Researcher: The target is UPF0102 protein BN3660_03481 from Eubacteriales: MKNRKEQGRAGETAAASFLKKQGVRILLHNYQCRWGEIDLIGQEENTLLIVEVKTRTSSRQGYPCEAVDVRKQRKICRVYDHFRMERRLDDCQPVRFDVVEVVETVGGYYCRWIKNAFEYQGM

The starting antibody Fv, numbered sequentially along each chain, is: VH: EVQLVQSGAEVKKPGESLKISCKGSGYTFTKHYIGWVRQMPGKGLEWMGDIYVEFSSPTYSEKFKVQVTISADKSISTAYLQWSSLKASDTAMYYCARLISPLFVSPSGKQEYWGQGTLVTVSS VL: DIVMTQTPLSLSVTPGQPASISCRSSQSLLFSEDINLLHWYLQKPGQSPQLLIYKASNRASGVPDRFSGSGSGTDFTLKISRVEAEDVGVYYCSQLVTKTDTFGQGTKVEIK

Folding the sequences together gives this model.
Amino acid sequence: MKNRKEQGRAGETAAASFLKKQGVRILLHNYQCRWGEIDLIGQEENTLLIVEVKTRTSSRQGYPCEAVDVRKQRKICRVYDHFRMERRLDDCQPVRFDVVEVVETVGGYYCRWIKNAFEYQGM
Amino acid sequence: EVQLVQSGAEVKKPGESLKISCKGSGYTFTKHYIGWVRQMPGKGLEWMGDIYVEFSSPTYSEKFKVQVTISADKSISTAYLQWSSLKASDTAMYYCARLISPLFVSPSGKQEYWGQGTLVTVSS
Amino acid sequence: DIVMTQTPLSLSVTPGQPASISCRSSQSLLFSEDINLLHWYLQKPGQSPQLLIYKASNRASGVPDRFSGSGSGTDFTLKISRVEAEDVGVYYCSQLVTKTDTFGQGTKVEIK
Repeated sequence: MKNRKEQGRAGETAAASFLKKQGVRILLHNYQCRWGEIDLIGQEENTLLIVEVKTRTSSRQGYPCEAVDVRKQRKICRVYDHFRMERRLDDCQPVRFDVVEVVETVGGYYCRWIKNAFEYQGM
Repeated sequence: EVQLVQSGAEVKKPGESLKISCKGSGYTFTKHYIGWVRQMPGKGLEWMGDIYVEFSSPTYSEKFKVQVTISADKSISTAYLQWSSLKASDTAMYYCARLISPLFVSPSGKQEYWGQGTLVTVSS
Repeated sequence: DIVMTQTPLSLSVTPGQPASISCRSSQSLLFSEDINLLHWYLQKPGQSPQLLIYKASNRASGVPDRFSGSGSGTDFTLKISRVEAEDVGVYYCSQLVTKTDTFGQGTKVEIK
């Protein structure tokens, strides 16, 4: 059984592969700054996707996972603000905050994509 | 119609200070980056730095970060480039520009906007 | 630290003929799997620079389709399929991988 770090990285890789098959261009993995990190940054058509990956080892697949709590939402948005300044994104750039839930089973990984998991909560 | 209008030409002596301006109109000035580019006589383009106006957060090329200051005044939609002590080697044309994002360009934002340039001449 | 090298530095072209300008970088400009952070600019005589091509191969607004960009990684090419009098000027490539942009030395294009 993998430790939590190895499980998280395997889950992120599975999420990235899943999103690519759905037509998403993956731009960055694990974007970090002093305010925190974003698991995946991607692009769907003209929309920038800020993706939180949630990895579970449960065999239970049900309704969408719990919403990202408000403190995590604010942290993700602050990291996004850093990213957009670093890469000179203006306010006209469409952005969406998504979650990919990854369930690890003995047979592999199952992914569920939750679009618009929360709204931008920046400045 | 987006426009960047720069202050007029300057003739200065070594050791003098200078602050040149770039005024934006036709868009929300605070929500964009303004870059500064130097062109020495007969030479190519050199990126000096930029600023995200809303946060007054400048970024500098290593070559220029101790030579100039980049700033902005949100209340009058103006960015600035300034020297505390000019040198003859600062003689150049200086452009400001509202740049597109290097990663994402919206369908309607496939264009950069450049100021007309400010010629700075430093001679004794 | 990314050095951008353009060849040729000067190009004299008969009107209506093609032109090709090379830009090489000291490091890969590939940002992700298929995005190259390289722009091309034209500075016509007496004018400010104007963006021609962004992200190696995409034409900016209003740029004629006789301009095309190609390449990936460290080697990039700007092509003009049929040079016109209005295309005279200096062409620059610029890398945007680092937080500080750098330009190539420029390629002067003239009509002969």

Modeller: All structures and outcomes here are computed, with binding judged from predicted interfaces rather than measured.

Researcher: What does VH L103D do?

Modeller: It is expected to reduce affinity sharply, so the starting design stays. The leucine rests against target F83 and R87, while the aspartate variant has no reliably predicted pose. A short, charged side chain probably cannot replace that hydrophobic contact.

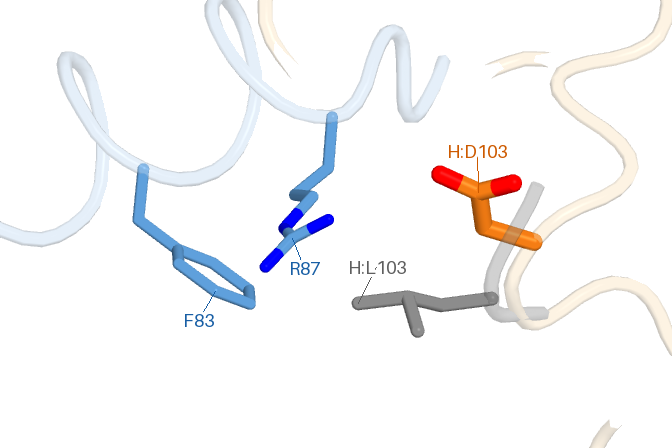
VH L103D beside target F83 and R87, with the old side chain gray, the new one orange and target residues blue. Here and below, any dashes link polar atoms that lie close in one sampled model; the text follows the consensus of the predictions, so the two can differ.

Researcher: How does VH E54R fare?

Modeller: It scores above the start and becomes the best design so far. The glutamate has no stable contact, whereas arginine forms a salt bridge with target D91. VH K31 trades its own bridge to that aspartate for a backbone hydrogen bond, and VH Y52 gains a hydrogen bond to target R84. These gains seem to outweigh placing another positive charge near target R84.

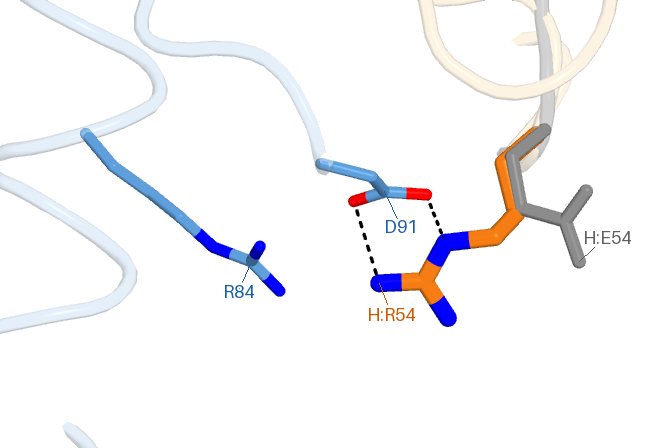
VH E54R with target R84 and D91, the old binder overlaid on the new pose.

Researcher: And VL E33D?

Modeller: Predicted affinity is about unchanged, so glutamate stays. The shorter aspartate loses the salt bridge to target K20, which suggests that this pair contributes little.

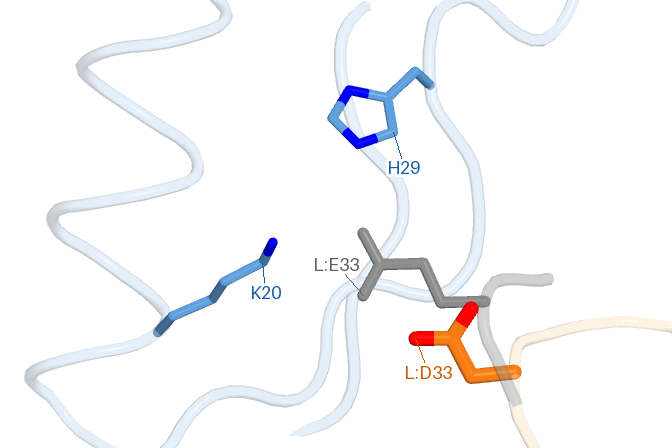
VL E33D with target K20 and H29.

Researcher: What about VH V105Y?

Modeller: It scores level with the best design so far and is not kept. Valine only grazes target N46, and the larger tyrosine finds no lasting partner.

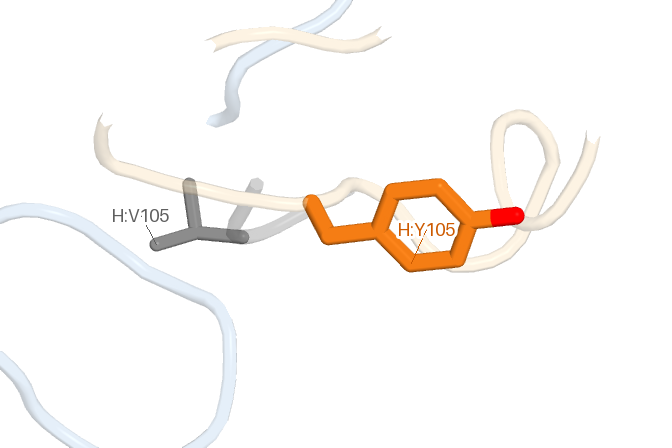
VH V105Y, the old binder overlaid on the new pose, with no target residue near enough to draw.

Researcher: What happens with VH P107H?

Modeller: No real change in affinity is expected, and proline remains. Its contact with target N46 is marginal, so histidine, which makes no consistent contact, gives up little.

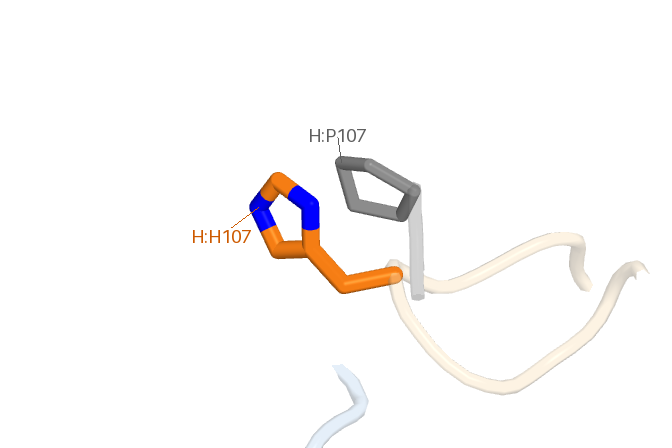
VH P107H, the old binder overlaid on the new pose, with no target residue in drawing range.

Researcher: How does VH P102E compare?

Modeller: It scores about the same and is set aside. Proline lies against target R87 and R88, while glutamate touches only the latter. Despite its complementary charge, it forms no salt bridge with either arginine.

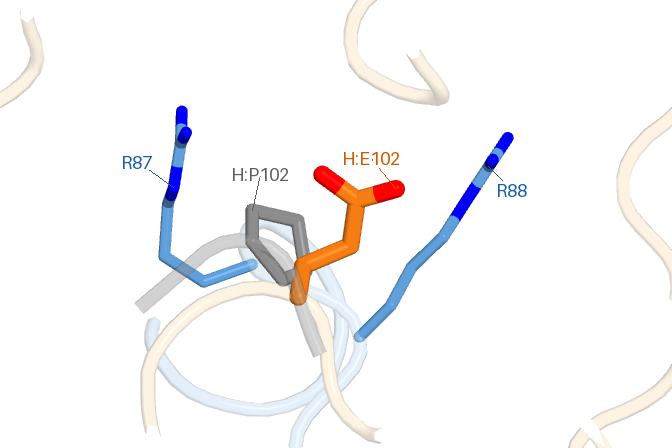
VH P102E with target R87 and R88.

Researcher: What is the effect of VL F31A?

Modeller: This variant is expected to be a much weaker binder and is dropped. The phenylalanine covers target L27, L28 and R87, and alanine holds none of those contacts. The backbone hydrogen bond from VL V97 to target R87 also disappears, so the ring may both cover a hydrophobic patch and steady its surroundings.

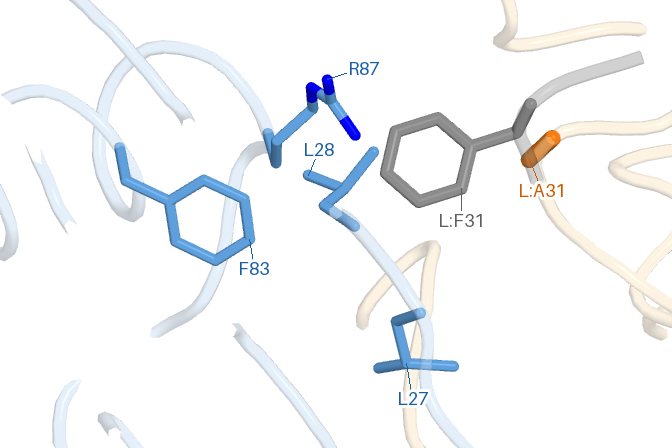
VL F31A with target L27, L28, F83 and R87.

Researcher: And the pair VH Y52T/L103R?

Modeller: It scores far below the best design so far, and neither mutation is kept. Threonine touches target M85 but loses the tyrosine's hydrogen bonds to target R84 and D91. VH R103 still meets target R87, now bringing like charges together. Either mutation could be responsible, although the result fits with VH L103D in suggesting that this position tolerates charge poorly.

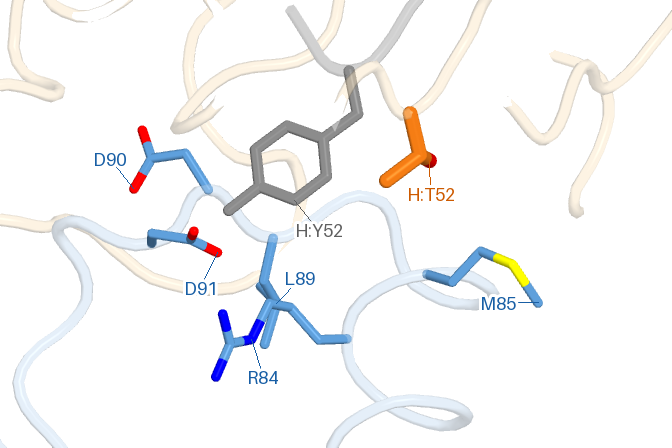
VH Y52T with target R84, M85, L89, D90 and D91.

Researcher: What does VH P107A do?

Modeller: Expected affinity holds steady, and proline stays. Alanine brushes target N46 just as lightly. With histidine also tolerated, the proline ring appears dispensable.

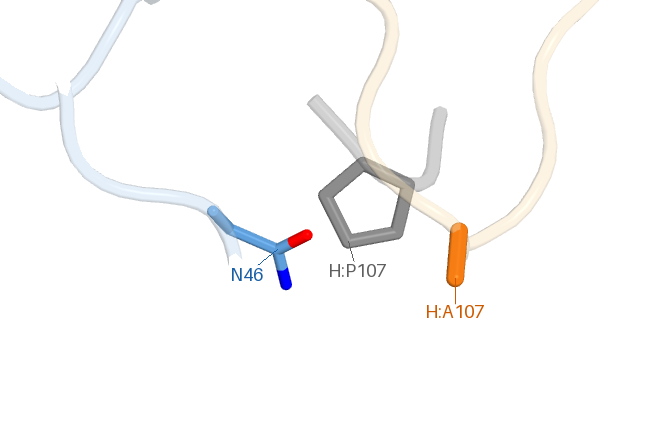
VH P107A with target N46.

Researcher: How about VH P102R?

Modeller: It is expected to enhance affinity and joins VH E54R in the best design so far. Arginine keeps the contacts with target R87 and R88 and adds a hydrogen bond to the backbone of target E86. Its own backbone also hydrogen-bonds to target R87.

Unlike proline, it has a backbone NH to donate, but so does glutamate, which brings no gain. The arginine side chain therefore probably matters, despite the like charge of target R88 nearby.

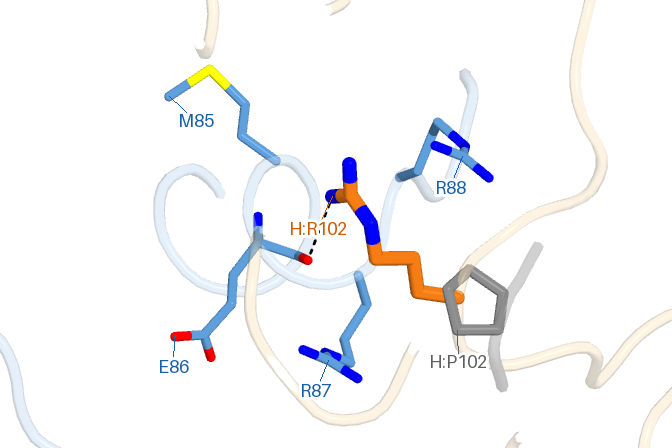
VH P102R with target M85, E86, R87 and R88.

Researcher: Where does VH L99Y land?

Modeller: It scores below the best design so far, so leucine is retained. Both side chains touch target R88, but with tyrosine, VH Y33 loses its contacts with target M85 and L89. The bulkier ring may shift its neighbours, at a cost that new contacts from VH F104 to target Q43, L48 and Q93 do not repay.

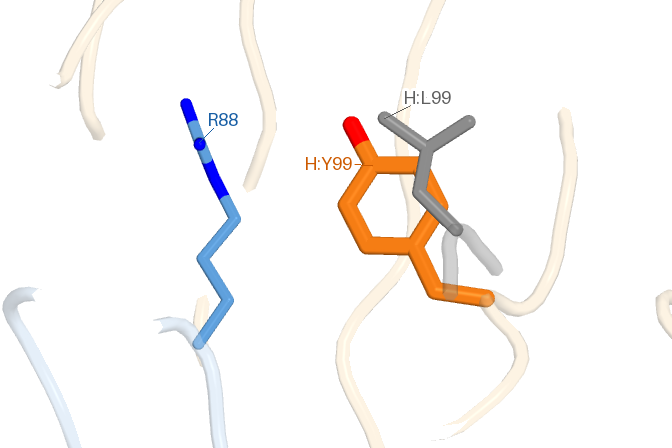
VH L99Y with target R88.

Researcher: And VH I100R?

Modeller: It is expected to bind about equally well and is not adopted. Both residues hydrogen-bond to target R88 through their own backbone, which probably explains why the side chain matters little.

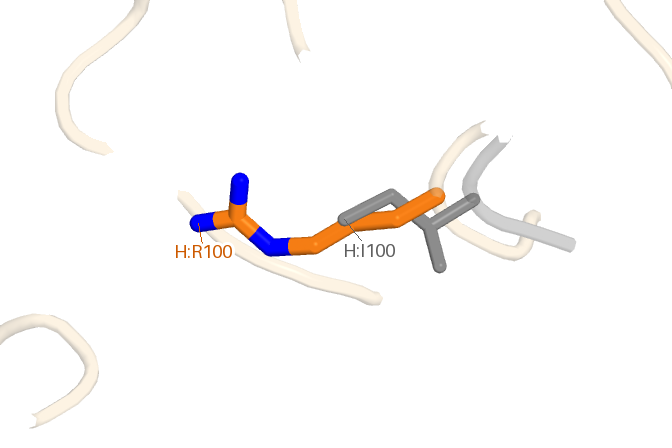
VH I100R, with no target residue close enough to show.

Researcher: What comes of VH Y33W/F55A?

Modeller: This variant is expected to be a stronger binder, and both mutations are carried forward. Tryptophan keeps the tyrosine's contacts with target M85 and R88 and its hydrogen bond to the target L89 backbone, but loses the one to the target R84 backbone. Alanine gives up the phenylalanine's contacts with target D81 and M85.

Elsewhere, VH K31, Y52 and L103 gain contact with target C92, D91 and L27, respectively. The local contacts do not explain the improvement, and neither mutation can be credited alone.

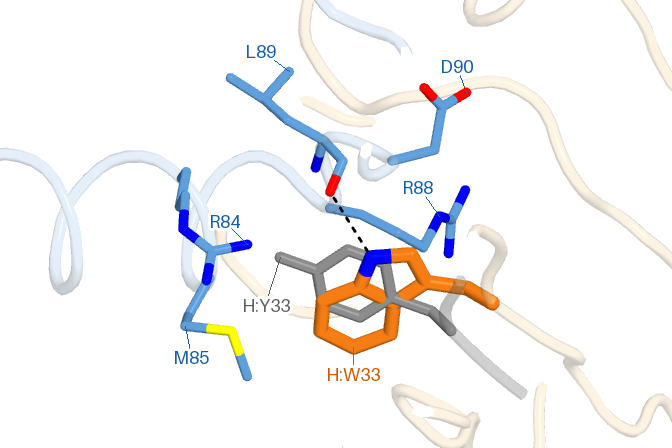
VH Y33W with target R84, M85, R88, L89 and D90.

Researcher: What does VH W33F do from there?

Modeller: It scores on a par with tryptophan, which stays. Phenylalanine lacks the hydrogen bond to the target L89 backbone but lies against target M85, R88, L89 and D90. Aromatic contact seems to be enough here.

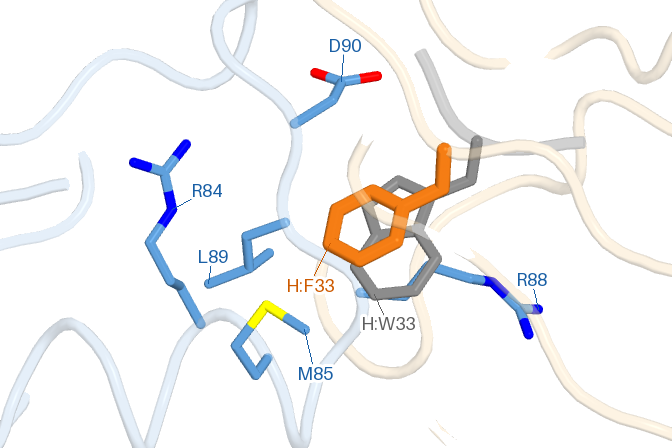
VH W33F with target R84, M85, R88, L89 and D90.

Researcher: How does VH Y52N/VL E33Q fare?

Modeller: Predicted affinity hardly moves, and neither mutation is kept. Asparagine retains contact with target M85 but loses the tyrosine's hydrogen bonds to target R84 and D91, while glutamine loses the salt bridge to target K20. Those polar links appear dispensable in this design.

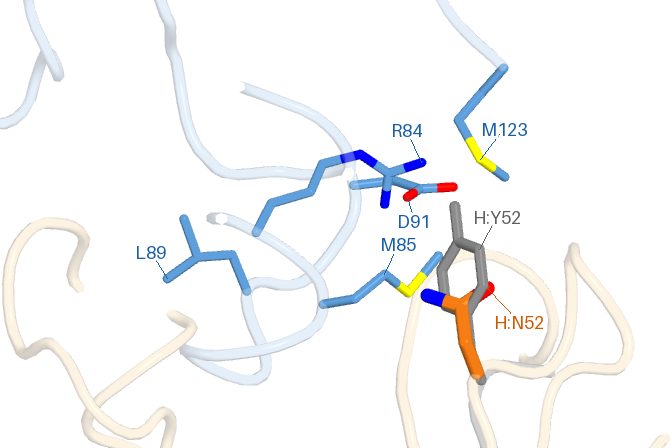
VH Y52N with target R84, M85, L89, D91 and M123.

Researcher: And VH Y52W?

Modeller: It scores about even, so tyrosine remains. Tryptophan gives up the same hydrogen bonds and spreads across target M85, D90 and D91. Both tolerated replacements touch target M85, but so does threonine in the poorly scoring pair, leaving that contact's value uncertain.

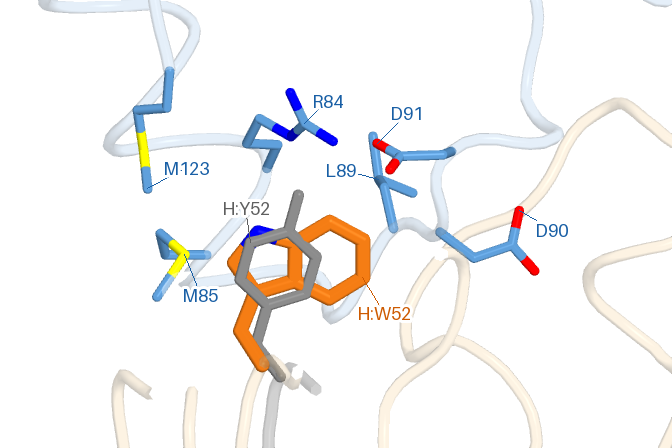
VH Y52W with target R84, M85, L89, D90, D91 and M123.

Researcher: What about VH S101M?

Modeller: It is expected to leave affinity much as it is, and serine stays. Serine only skims target R87, R88 and L89, whereas methionine settles against target R88, L89, D90 and Q93. However, VH R102 loses a backbone hydrogen bond to target R87, and VH L103 loses target L27 and F83, so gains and losses may cancel.

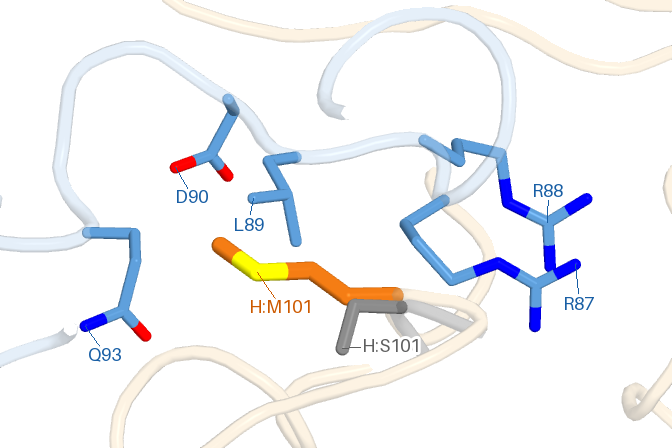
VH S101M with target R87, R88, L89, D90 and Q93.

Researcher: Which design is best overall?

Modeller: The one carrying VH Y33W/E54R/F55A/P102R, which scores far above the start and has a confidently predicted interface. Its sequence is: VH: EVQLVQSGAEVKKPGESLKISCKGSGYTFTKHWIGWVRQMPGKGLEWMGDIYVRASSPTYSEKFKVQVTISADKSISTAYLQWSSLKASDTAMYYCARLISRLFVSPSGKQEYWGQGTLVTVSS VL: DIVMTQTPLSLSVTPGQPASISCRSSQSLLFSEDINLLHWYLQKPGQSPQLLIYKASNRASGVPDRFSGSGSGTDFTLKISRVEAEDVGVYYCSQLVTKTDTFGQGTKVEIK

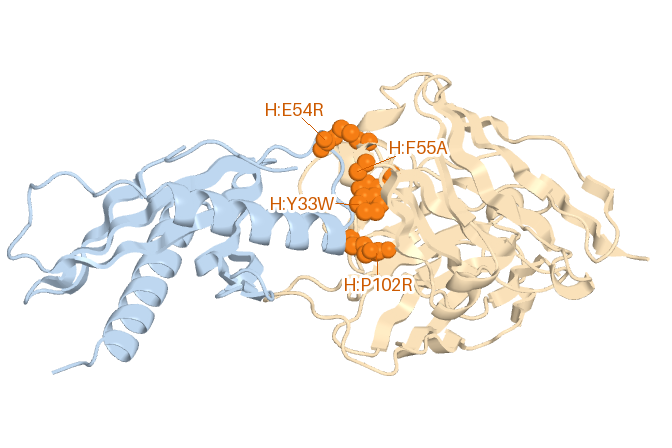
The whole final complex, target pale blue and binder pale orange, with side chains that differ from the start as orange spheres.

Researcher: What does this target want from a binder?

Modeller: The predictions favor a grip on target F83 through D91, where a helix runs into a loop, together with cover for target L27 and L28. The clearest preferences are for hydrophobic side chains beside target R87: phenylalanine at VL 31 and leucine at VH 103.

They also favor arginine at VH 54, to pair with target D91, and at VH 102, to reach the target E86 backbone. An aromatic at VH 33 suits target M85 and R88, with tryptophan and phenylalanine scoring alike alongside VH A55. In the model, VH D50 and VL D101 form salt bridges with target R88, and the backbone of VL 96 to 98 holds target R87, though no variant tests those positions.

The predictions argue against charge at VH 103, especially aspartate, against alanine at VL 31 and against tyrosine at VH 99. The substitutions tried at VL 33 and VH 100, 101, 105 and 107 bring no predicted gain.